The binder covers a patch of helices and loops on an SGNH/GDSL hydrolase family protein from Veillonella montpellierensis, where a methionine, a leucine and a tyrosine lie among acidic side chains and arginines. All structures and effects on binding described here are computed, and none has been tested by experiment.

Target sequence: MRIVCIGDSLTHGYGVTFGSGWVELLSAAYEGRIQFVNVGIDGDTLEGMLYRVHRLITDADMVILMGGTNNVLMGRDATSCLTLLDRIIRVVQEEEIPLMVCLAPPIDGEIAEENGVLRDYNELVRHYCEDRHIHTIDFYHLIDTHRKKGEALYVGDVHVNERGHQYMANLAQAAIDAYGDLR

The starting design is a 69-residue minibinder that meets the target with two helices: HIMTPEEERKERKRKHIKKYLKKLGEQFEKYLEKVKKSSGSEEEAKENKLEGDYFEEMFKFLIEELKKV

The two are predicted to dock like this:
């Protein structure tokens, strides 16, 4: 089984040691029984992901998609981000490939205004996916809950640390296991 | 001069776009090193071209966004 993980630096695993990103932690948890293909690119936007999505999914049995944080950081609004995400999702669905969509973790630190837009975008994505029976993986709520308890989960304003990546891997593993039980 | 909230948002946008251009440049340098080490197979050449096209499009996109701010 081959799962292609499309995303930005939060998928690529920027800011943590090699092998400590949530995609690599997933691969280790399945002991190589599932091939995870990490195609995250640092700084990538929804436009960049749309440009490359069709090529990346040719041999995928499942796609895990997370994008929009860099669009928000560039000042895009939540609705424009959803429009681009919809286009990416439609490419995956036209190929009839199972899809899970991640709600990106919060932006932390001095740029709290940008996190408001990200939160609103994540809510639009959640509703979009619910209406279409697309499974979501809610990294936003997960990380937001732990950071509000005072846990240090970031290596800057945007990138989660190794502990944050482990939380995300555990949630993603639970989502993949639940999907397998439903077929 | 005290910046308005709108001027502050534009400056943050400009800063973020410049940061992404720098990161894209670093990724592009790694891509160039990868291409230099390539075996020259048709499959590898095709993949390298698609990756190069991605960098070209993203540089164009980010430069255009920087001009708007």

Each mutant is made from the incumbent, the best binder design so far, and compared with it.

What comes of changing tyrosine 20 to methionine? The tyrosine, in the first helix, touches the target's Gly43, Leu73 and Met74 and hydrogen-bonds to Asn70. Predicted affinity rises sharply, and this mutant becomes the incumbent. Met20 rests against Asn70 and Met74, while the binder's His16 gains a hydrogen bond to Asn70. A flexible nonpolar chain probably fits here better than a bulky ring.

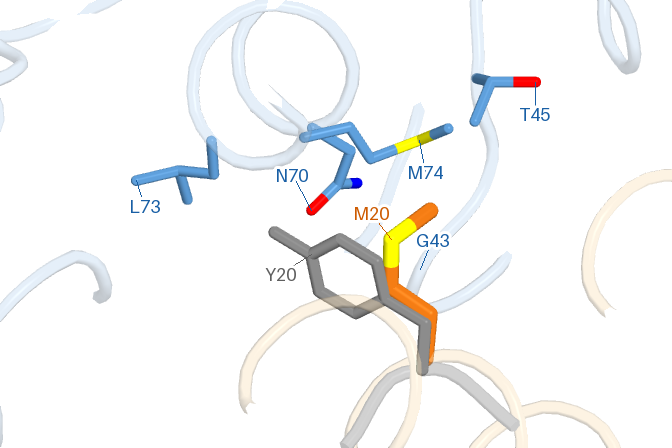
Tyrosine 20 (gray) to methionine (orange), with the target's Gly43, Asn70, Leu73 and Met74 in blue. Only one of the repeated predictions is pictured each time, with dashes for its possible hydrogen bonds; the text counts only contacts that most of the models share.

What about glutamine 27 to valine with glutamate 51 to histidine? Gln27 hydrogen-bonds to the backbone of the target's Asp42, and Glu51 grazes its Arg55. The modelled interface deteriorates. Val27 meets the target's Ile41 and His51 makes no lasting contact. The lost hydrogen bond may be responsible, though neither mutation is tried alone.

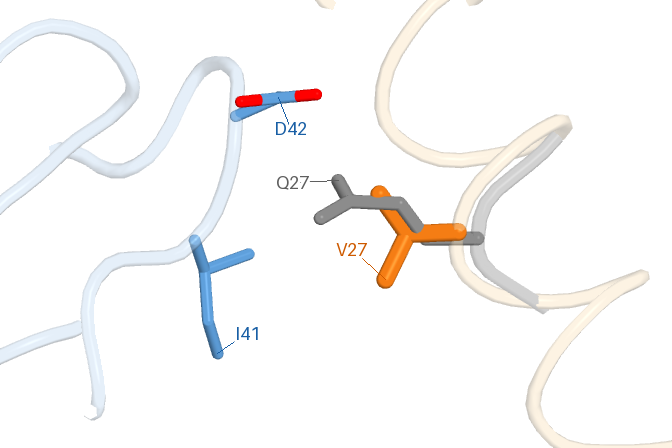
Glutamine 27 to valine, beside the target's Ile41 and Asp42.

How does arginine 12 to serine fare alongside methionine 20 to phenylalanine? Arg12 touches the target's Ile111 and forms a salt bridge with Glu114, while Met20 lies against Asn70 and Met74. The modelled interaction gets much weaker. Ser12 only brushes Ile111, Phe20 adds contact with Gly43, and the binder's His16 and Glu65 lose their links to Asn70 and Met74, respectively. The missing charge, the rigid ring or both could be at fault.

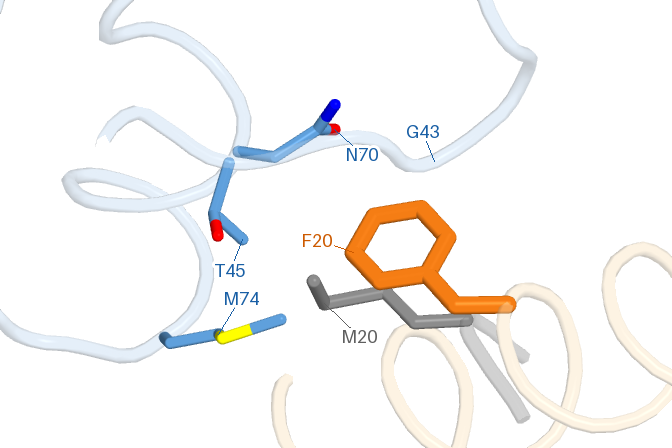
Methionine 20 to phenylalanine, near the target's Gly43, Asn70 and Met74.

And methionine 20 to threonine, at that same contact with the target's Asn70 and Met74? Predicted affinity falls. Thr20 touches only Gly43, so it is probably too short to fill the space.

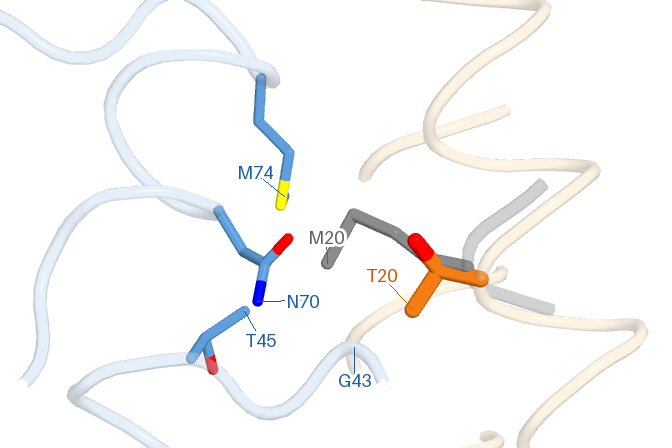
Methionine 20 to threonine, with the target's Gly43, Asn70 and Met74.

What does glutamate 57 to phenylalanine do? This second-helix glutamate leans on the target's Tyr51. The modelled interface improves, making this the incumbent. Phe57 touches both Tyr51 and the target's Glu47; the binder's Phe61 gains contact with Thr45, and its Met58 leaves Gly48. A nonpolar residue likely suits a tyrosine ring and a nearby acid better than glutamate does.

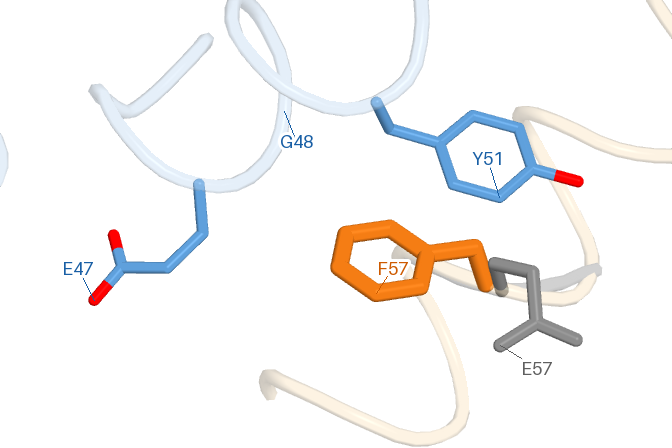
Glutamate 57 to phenylalanine, with the target's Glu47, Gly48 and Tyr51.

What follows from phenylalanine 57 to isoleucine plus glutamate 65 to alanine? Phe57 contacts the target's Glu47 and Tyr51, and Glu65 its Met74. Predicted affinity hardly moves, so the incumbent stays. Ile57 keeps Tyr51, Ala65 skims Met74 and Arg76, and the binder's Ile17 reaches Met74. Position 57 may not need a ring, unless the two mutations offset each other.

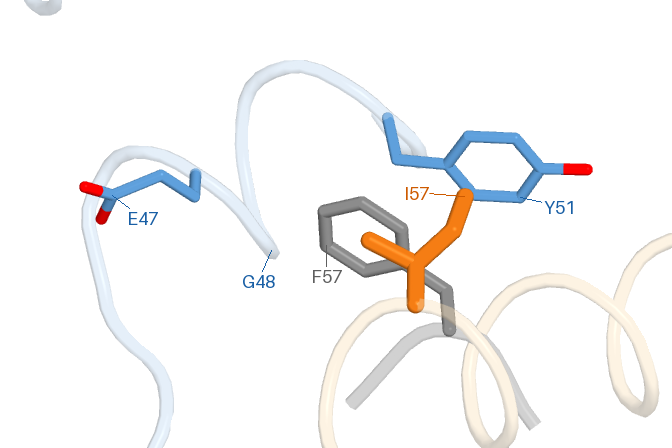
Phenylalanine 57 to isoleucine, beside the target's Glu47, Gly48 and Tyr51.

What is the effect of arginine 12 to lysine? In the incumbent, Arg12 forms salt bridges with the target's Glu113 and Glu114. This mutant is expected to be a weaker binder. Lysine keeps those bridges, but the binder's Arg9 loses Glu113, suggesting that arginine supports the local arrangement through more than charge.

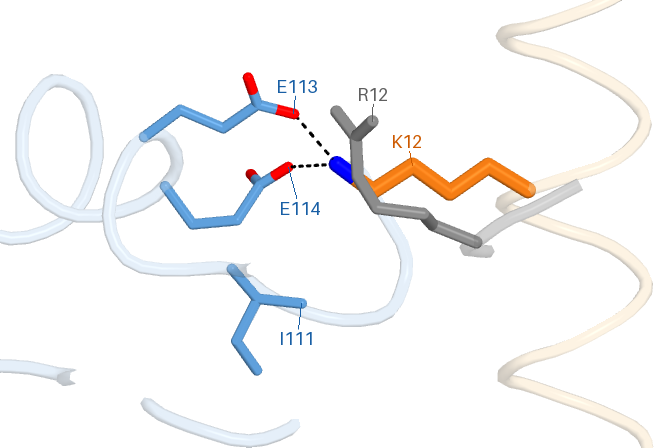
Arginine 12 to lysine, with the target's Ile111, Glu113 and Glu114.

How does tyrosine 54 to arginine turn out? The tyrosine sits among the target's Ile41, Asp44, Gly48, Tyr51 and Arg52, hydrogen-bonding to Asp44. The modelled interaction stays about as strong, and the tyrosine is kept. Arg54 retains only Tyr51, which the binder's Asp53 stops touching. The contacts do not explain why such losses cost so little.

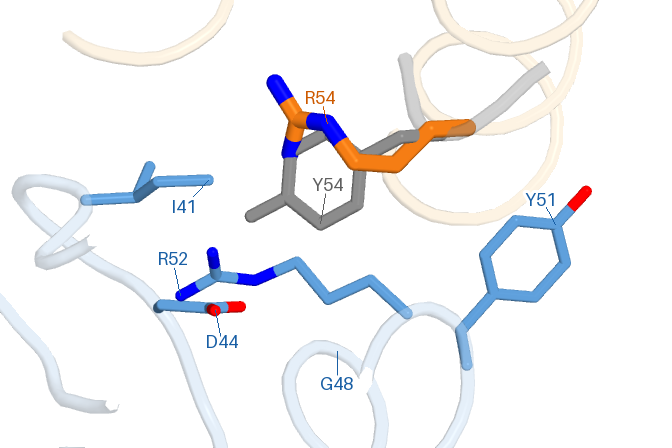
Tyrosine 54 to arginine, amid the target's Ile41, Asp44, Tyr51 and Arg52.

What about the binder's glutamate 47 to alanine? This glutamate just reaches the target's Arg55. Predicted affinity is essentially unchanged, and the incumbent stands. Ala47 has no stable contact, so the original one was probably marginal.

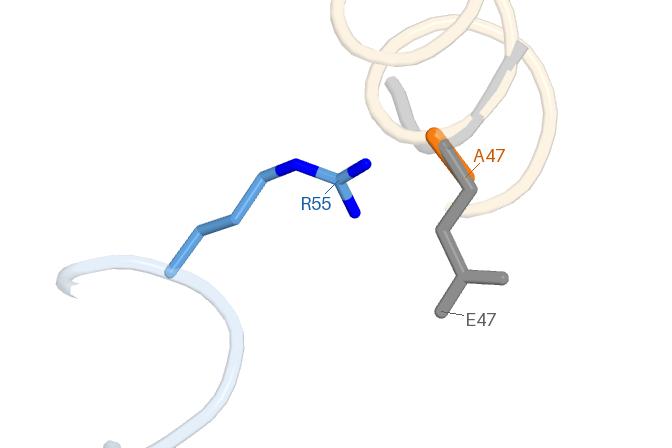
The binder's glutamate 47 to alanine, with the target's Arg55.

What happens with glutamate 65 to methionine? Glu65 lies against the target's Met74. The modelled interface holds level, and the mutation is not kept. Met65 only grazes Met74 and Arg76. The binder's Ile17 gains contact with Met74 as its Leu62 loses it, perhaps an even trade.

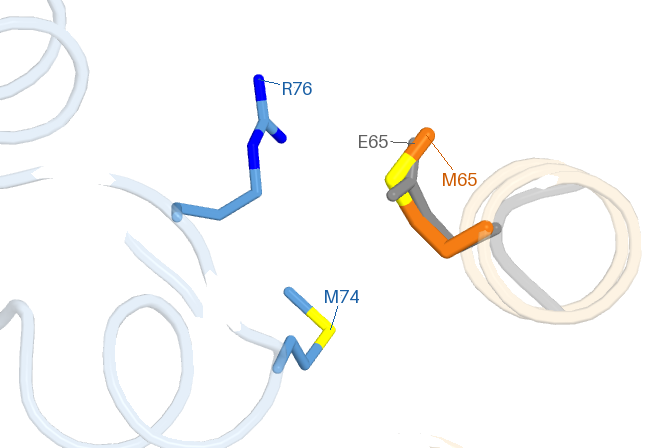
Glutamate 65 to methionine, near the target's Met74 and Arg76.

How do glutamate 47 to glutamine and leucine 62 to lysine work together? The glutamate brushes the target's Arg55, and the leucine rests on its Met74. Predicted affinity falls. Gln47 makes no lasting contact, while Lys62 hydrogen-bonds to the backbone of the target's Gly43. The binder's Met58 regains Gly48, and its Tyr54 sits less snugly against Asp44. Since alanine was tolerated at 47, the new charge at 62 is the likelier cause.

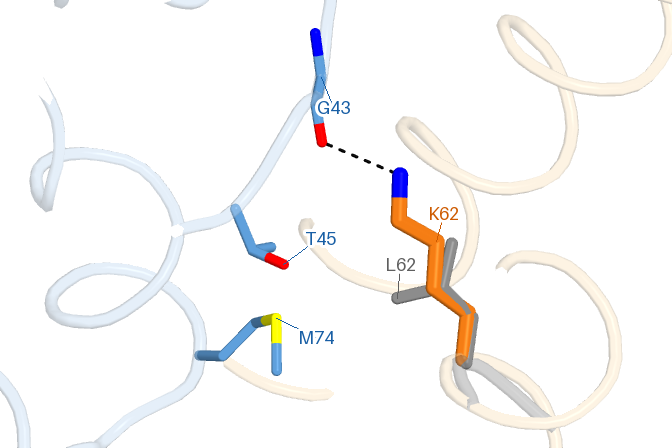
Leucine 62 to lysine, with the target's Gly43, Thr45 and Met74.

What does phenylalanine 61 to aspartate bring? The ring touches the target's Thr45, Glu47 and Met74. The modelled interaction gets weaker. Asp61 gives up that packing and places a negative charge near the target's Glu47, which probably repels it.

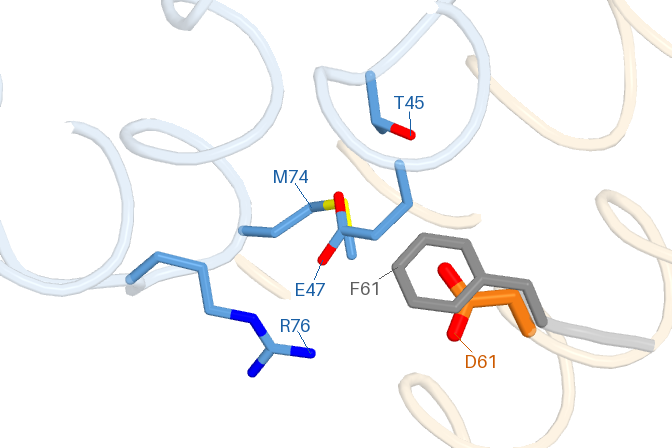
Phenylalanine 61 to aspartate, beside the target's Thr45, Glu47 and Met74.

And leucine 62 to proline, where the leucine meets the target's Met74? The modelled interface deteriorates severely. Pro62 holds no stable contact. The binder's Arg9 and Asp53 lose Glu113 and Tyr51, respectively, although its Met58 regains Gly48. Proline cannot donate a backbone hydrogen bond and likely distorts the second helix.

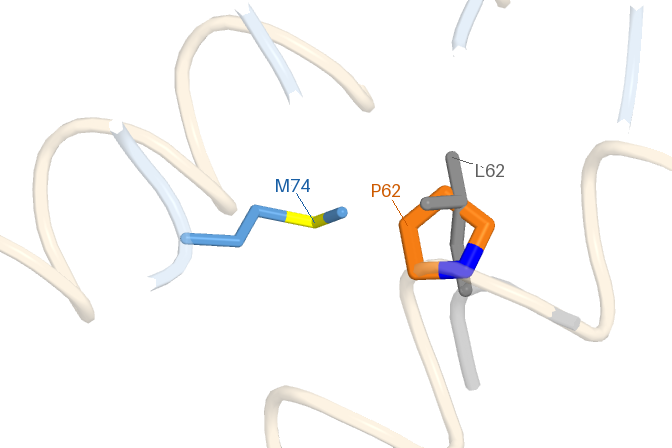
Leucine 62 to proline, with the target's Met74.

What results from histidine 16 to methionine? His16 hydrogen-bonds to the target's Asn70 and touches its Leu73. Predicted affinity stays about the same, and histidine remains. Met16 keeps Leu73 without the hydrogen bond, and the binder's Arg9 parts from Glu113. Nonpolar contact with the leucine may compensate.

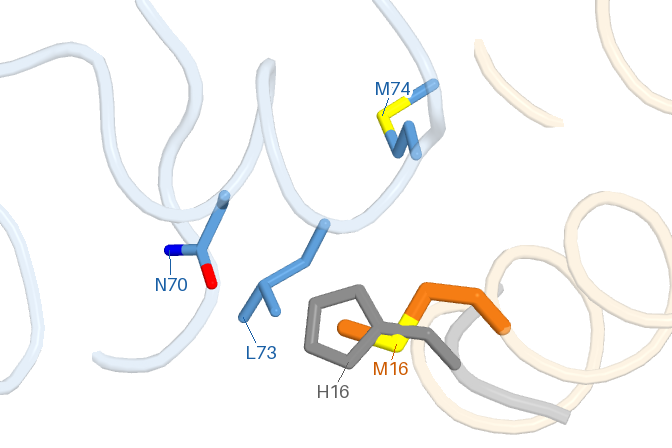
Histidine 16 to methionine, near the target's Asn70, Leu73 and Met74.

How does arginine 9 to tyrosine compare? Arg9 lies along the target's Glu113 and forms a salt bridge with it. The mutant is expected to bind about as well, leaving the incumbent in place. Tyr9 rests against Glu113 and Glu114, which may make up for the bridge.

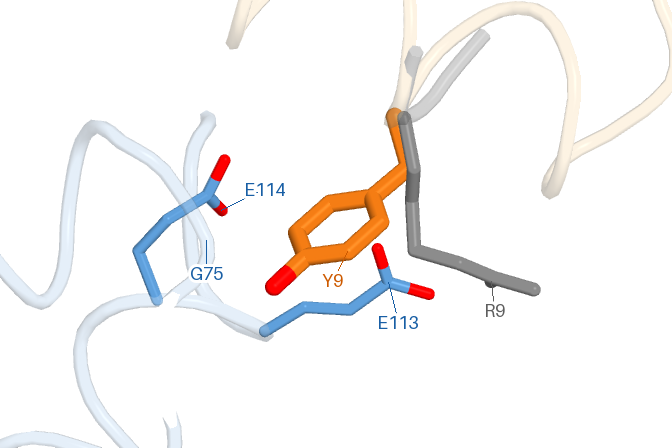
Arginine 9 to tyrosine, with the target's Gly75, Glu113 and Glu114.

What comes of lysine 23 to serine with phenylalanine 61 to histidine? Lys23 touches the target's Tyr14 and Asp42, and Phe61 its Thr45, Glu47 and Met74. This mutant is expected to be a stronger binder and becomes the incumbent. Ser23 only skims Asp42, while His61 leaves Met74 but stays against Thr45 and Glu47 and hydrogen-bonds to both. Elsewhere in the binder, Ile17 replaces Leu62 against Met74, Asp53 leaves Tyr51, and Glu65 nears the target's like-charged Glu47. The new hydrogen bonds are a plausible reason, but the two mutations' contributions cannot be separated.

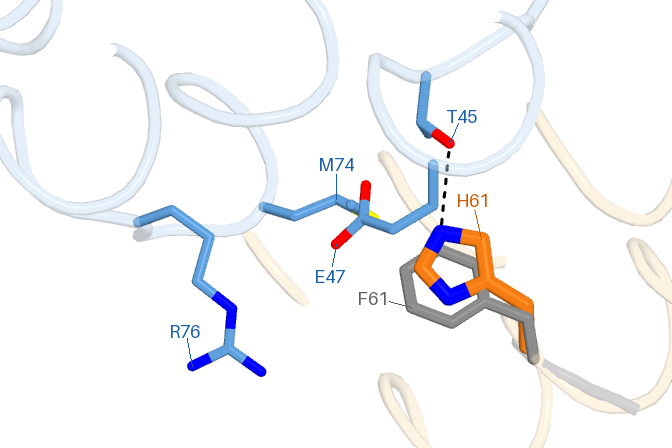
Phenylalanine 61 to histidine, with the target's Thr45, Glu47 and Met74.

What does leucine 50 to tyrosine do? Leu50 sits against the target's Arg55. The modelled interaction changes little, so leucine stays. Tyr50 makes the same contact, and its extra bulk apparently adds nothing.

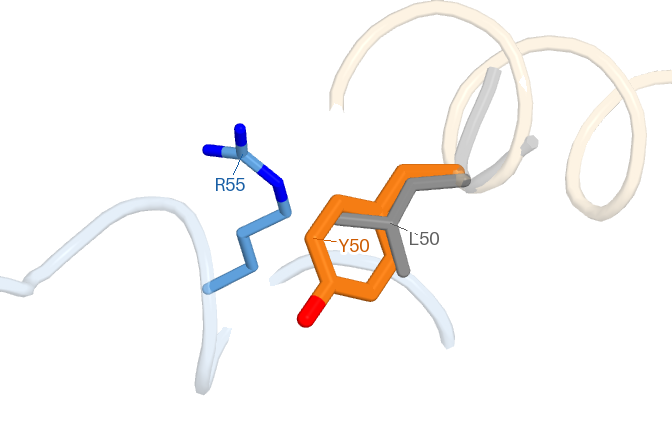
Leucine 50 to tyrosine, beside the target's Arg55.

And leucine 50 to alanine, at the same contact with the target's Arg55? Predicted affinity again holds steady, and the incumbent is retained. Even alanine reaches Arg55, suggesting that size matters little here.

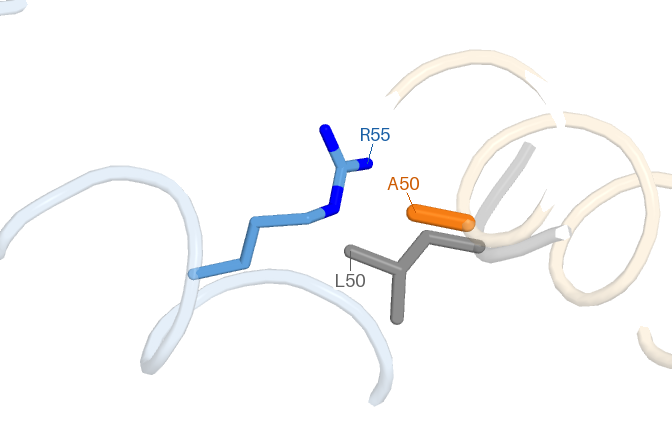
Leucine 50 to alanine, beside the target's Arg55.

Which design is best overall? It carries tyrosine 20 to methionine, lysine 23 to serine, glutamate 57 to phenylalanine and phenylalanine 61 to histidine, and is expected to be a much stronger binder than the starting design.

Its sequence: HIMTPEEERKERKRKHIKKMLKSLGEQFEKYLEKVKKSSGSEEEAKENKLEGDYFEFMFKHLIEELKKV

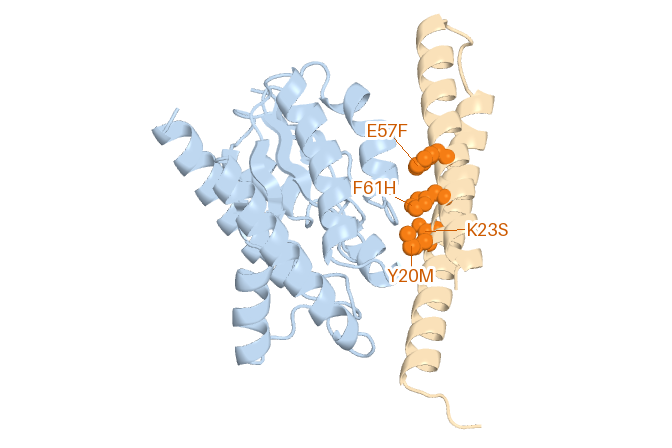
The whole final complex, with the target pale blue, the binder pale orange and side chains that differ from the start as orange spheres.

So what does this target want from a binder? On the first helix, the predictions favor flexible, nonpolar methionine at 20 against the target's Asn70 and Met74, with the binder's Lys13, His16 and Ile17 covering the neighbouring surface. They favor arginine at 12, facing the target's Glu113 and Glu114, and possibly glutamine at 27 for its bond to the target's backbone. On the second helix, they favor a nonpolar residue at 57 against the target's Tyr51, and hydrogen-bonding histidine at 61 beside its Thr45 and Glu47, at least when paired with serine at 23.

Binder positions 9, 16, 47, 50, 54 and 65 tolerate the single mutations tried. The predictions argue against tyrosine, threonine and probably phenylalanine at 20, lysine at 12, aspartate at 61, probably lysine at 62, and especially proline at that position within the helix.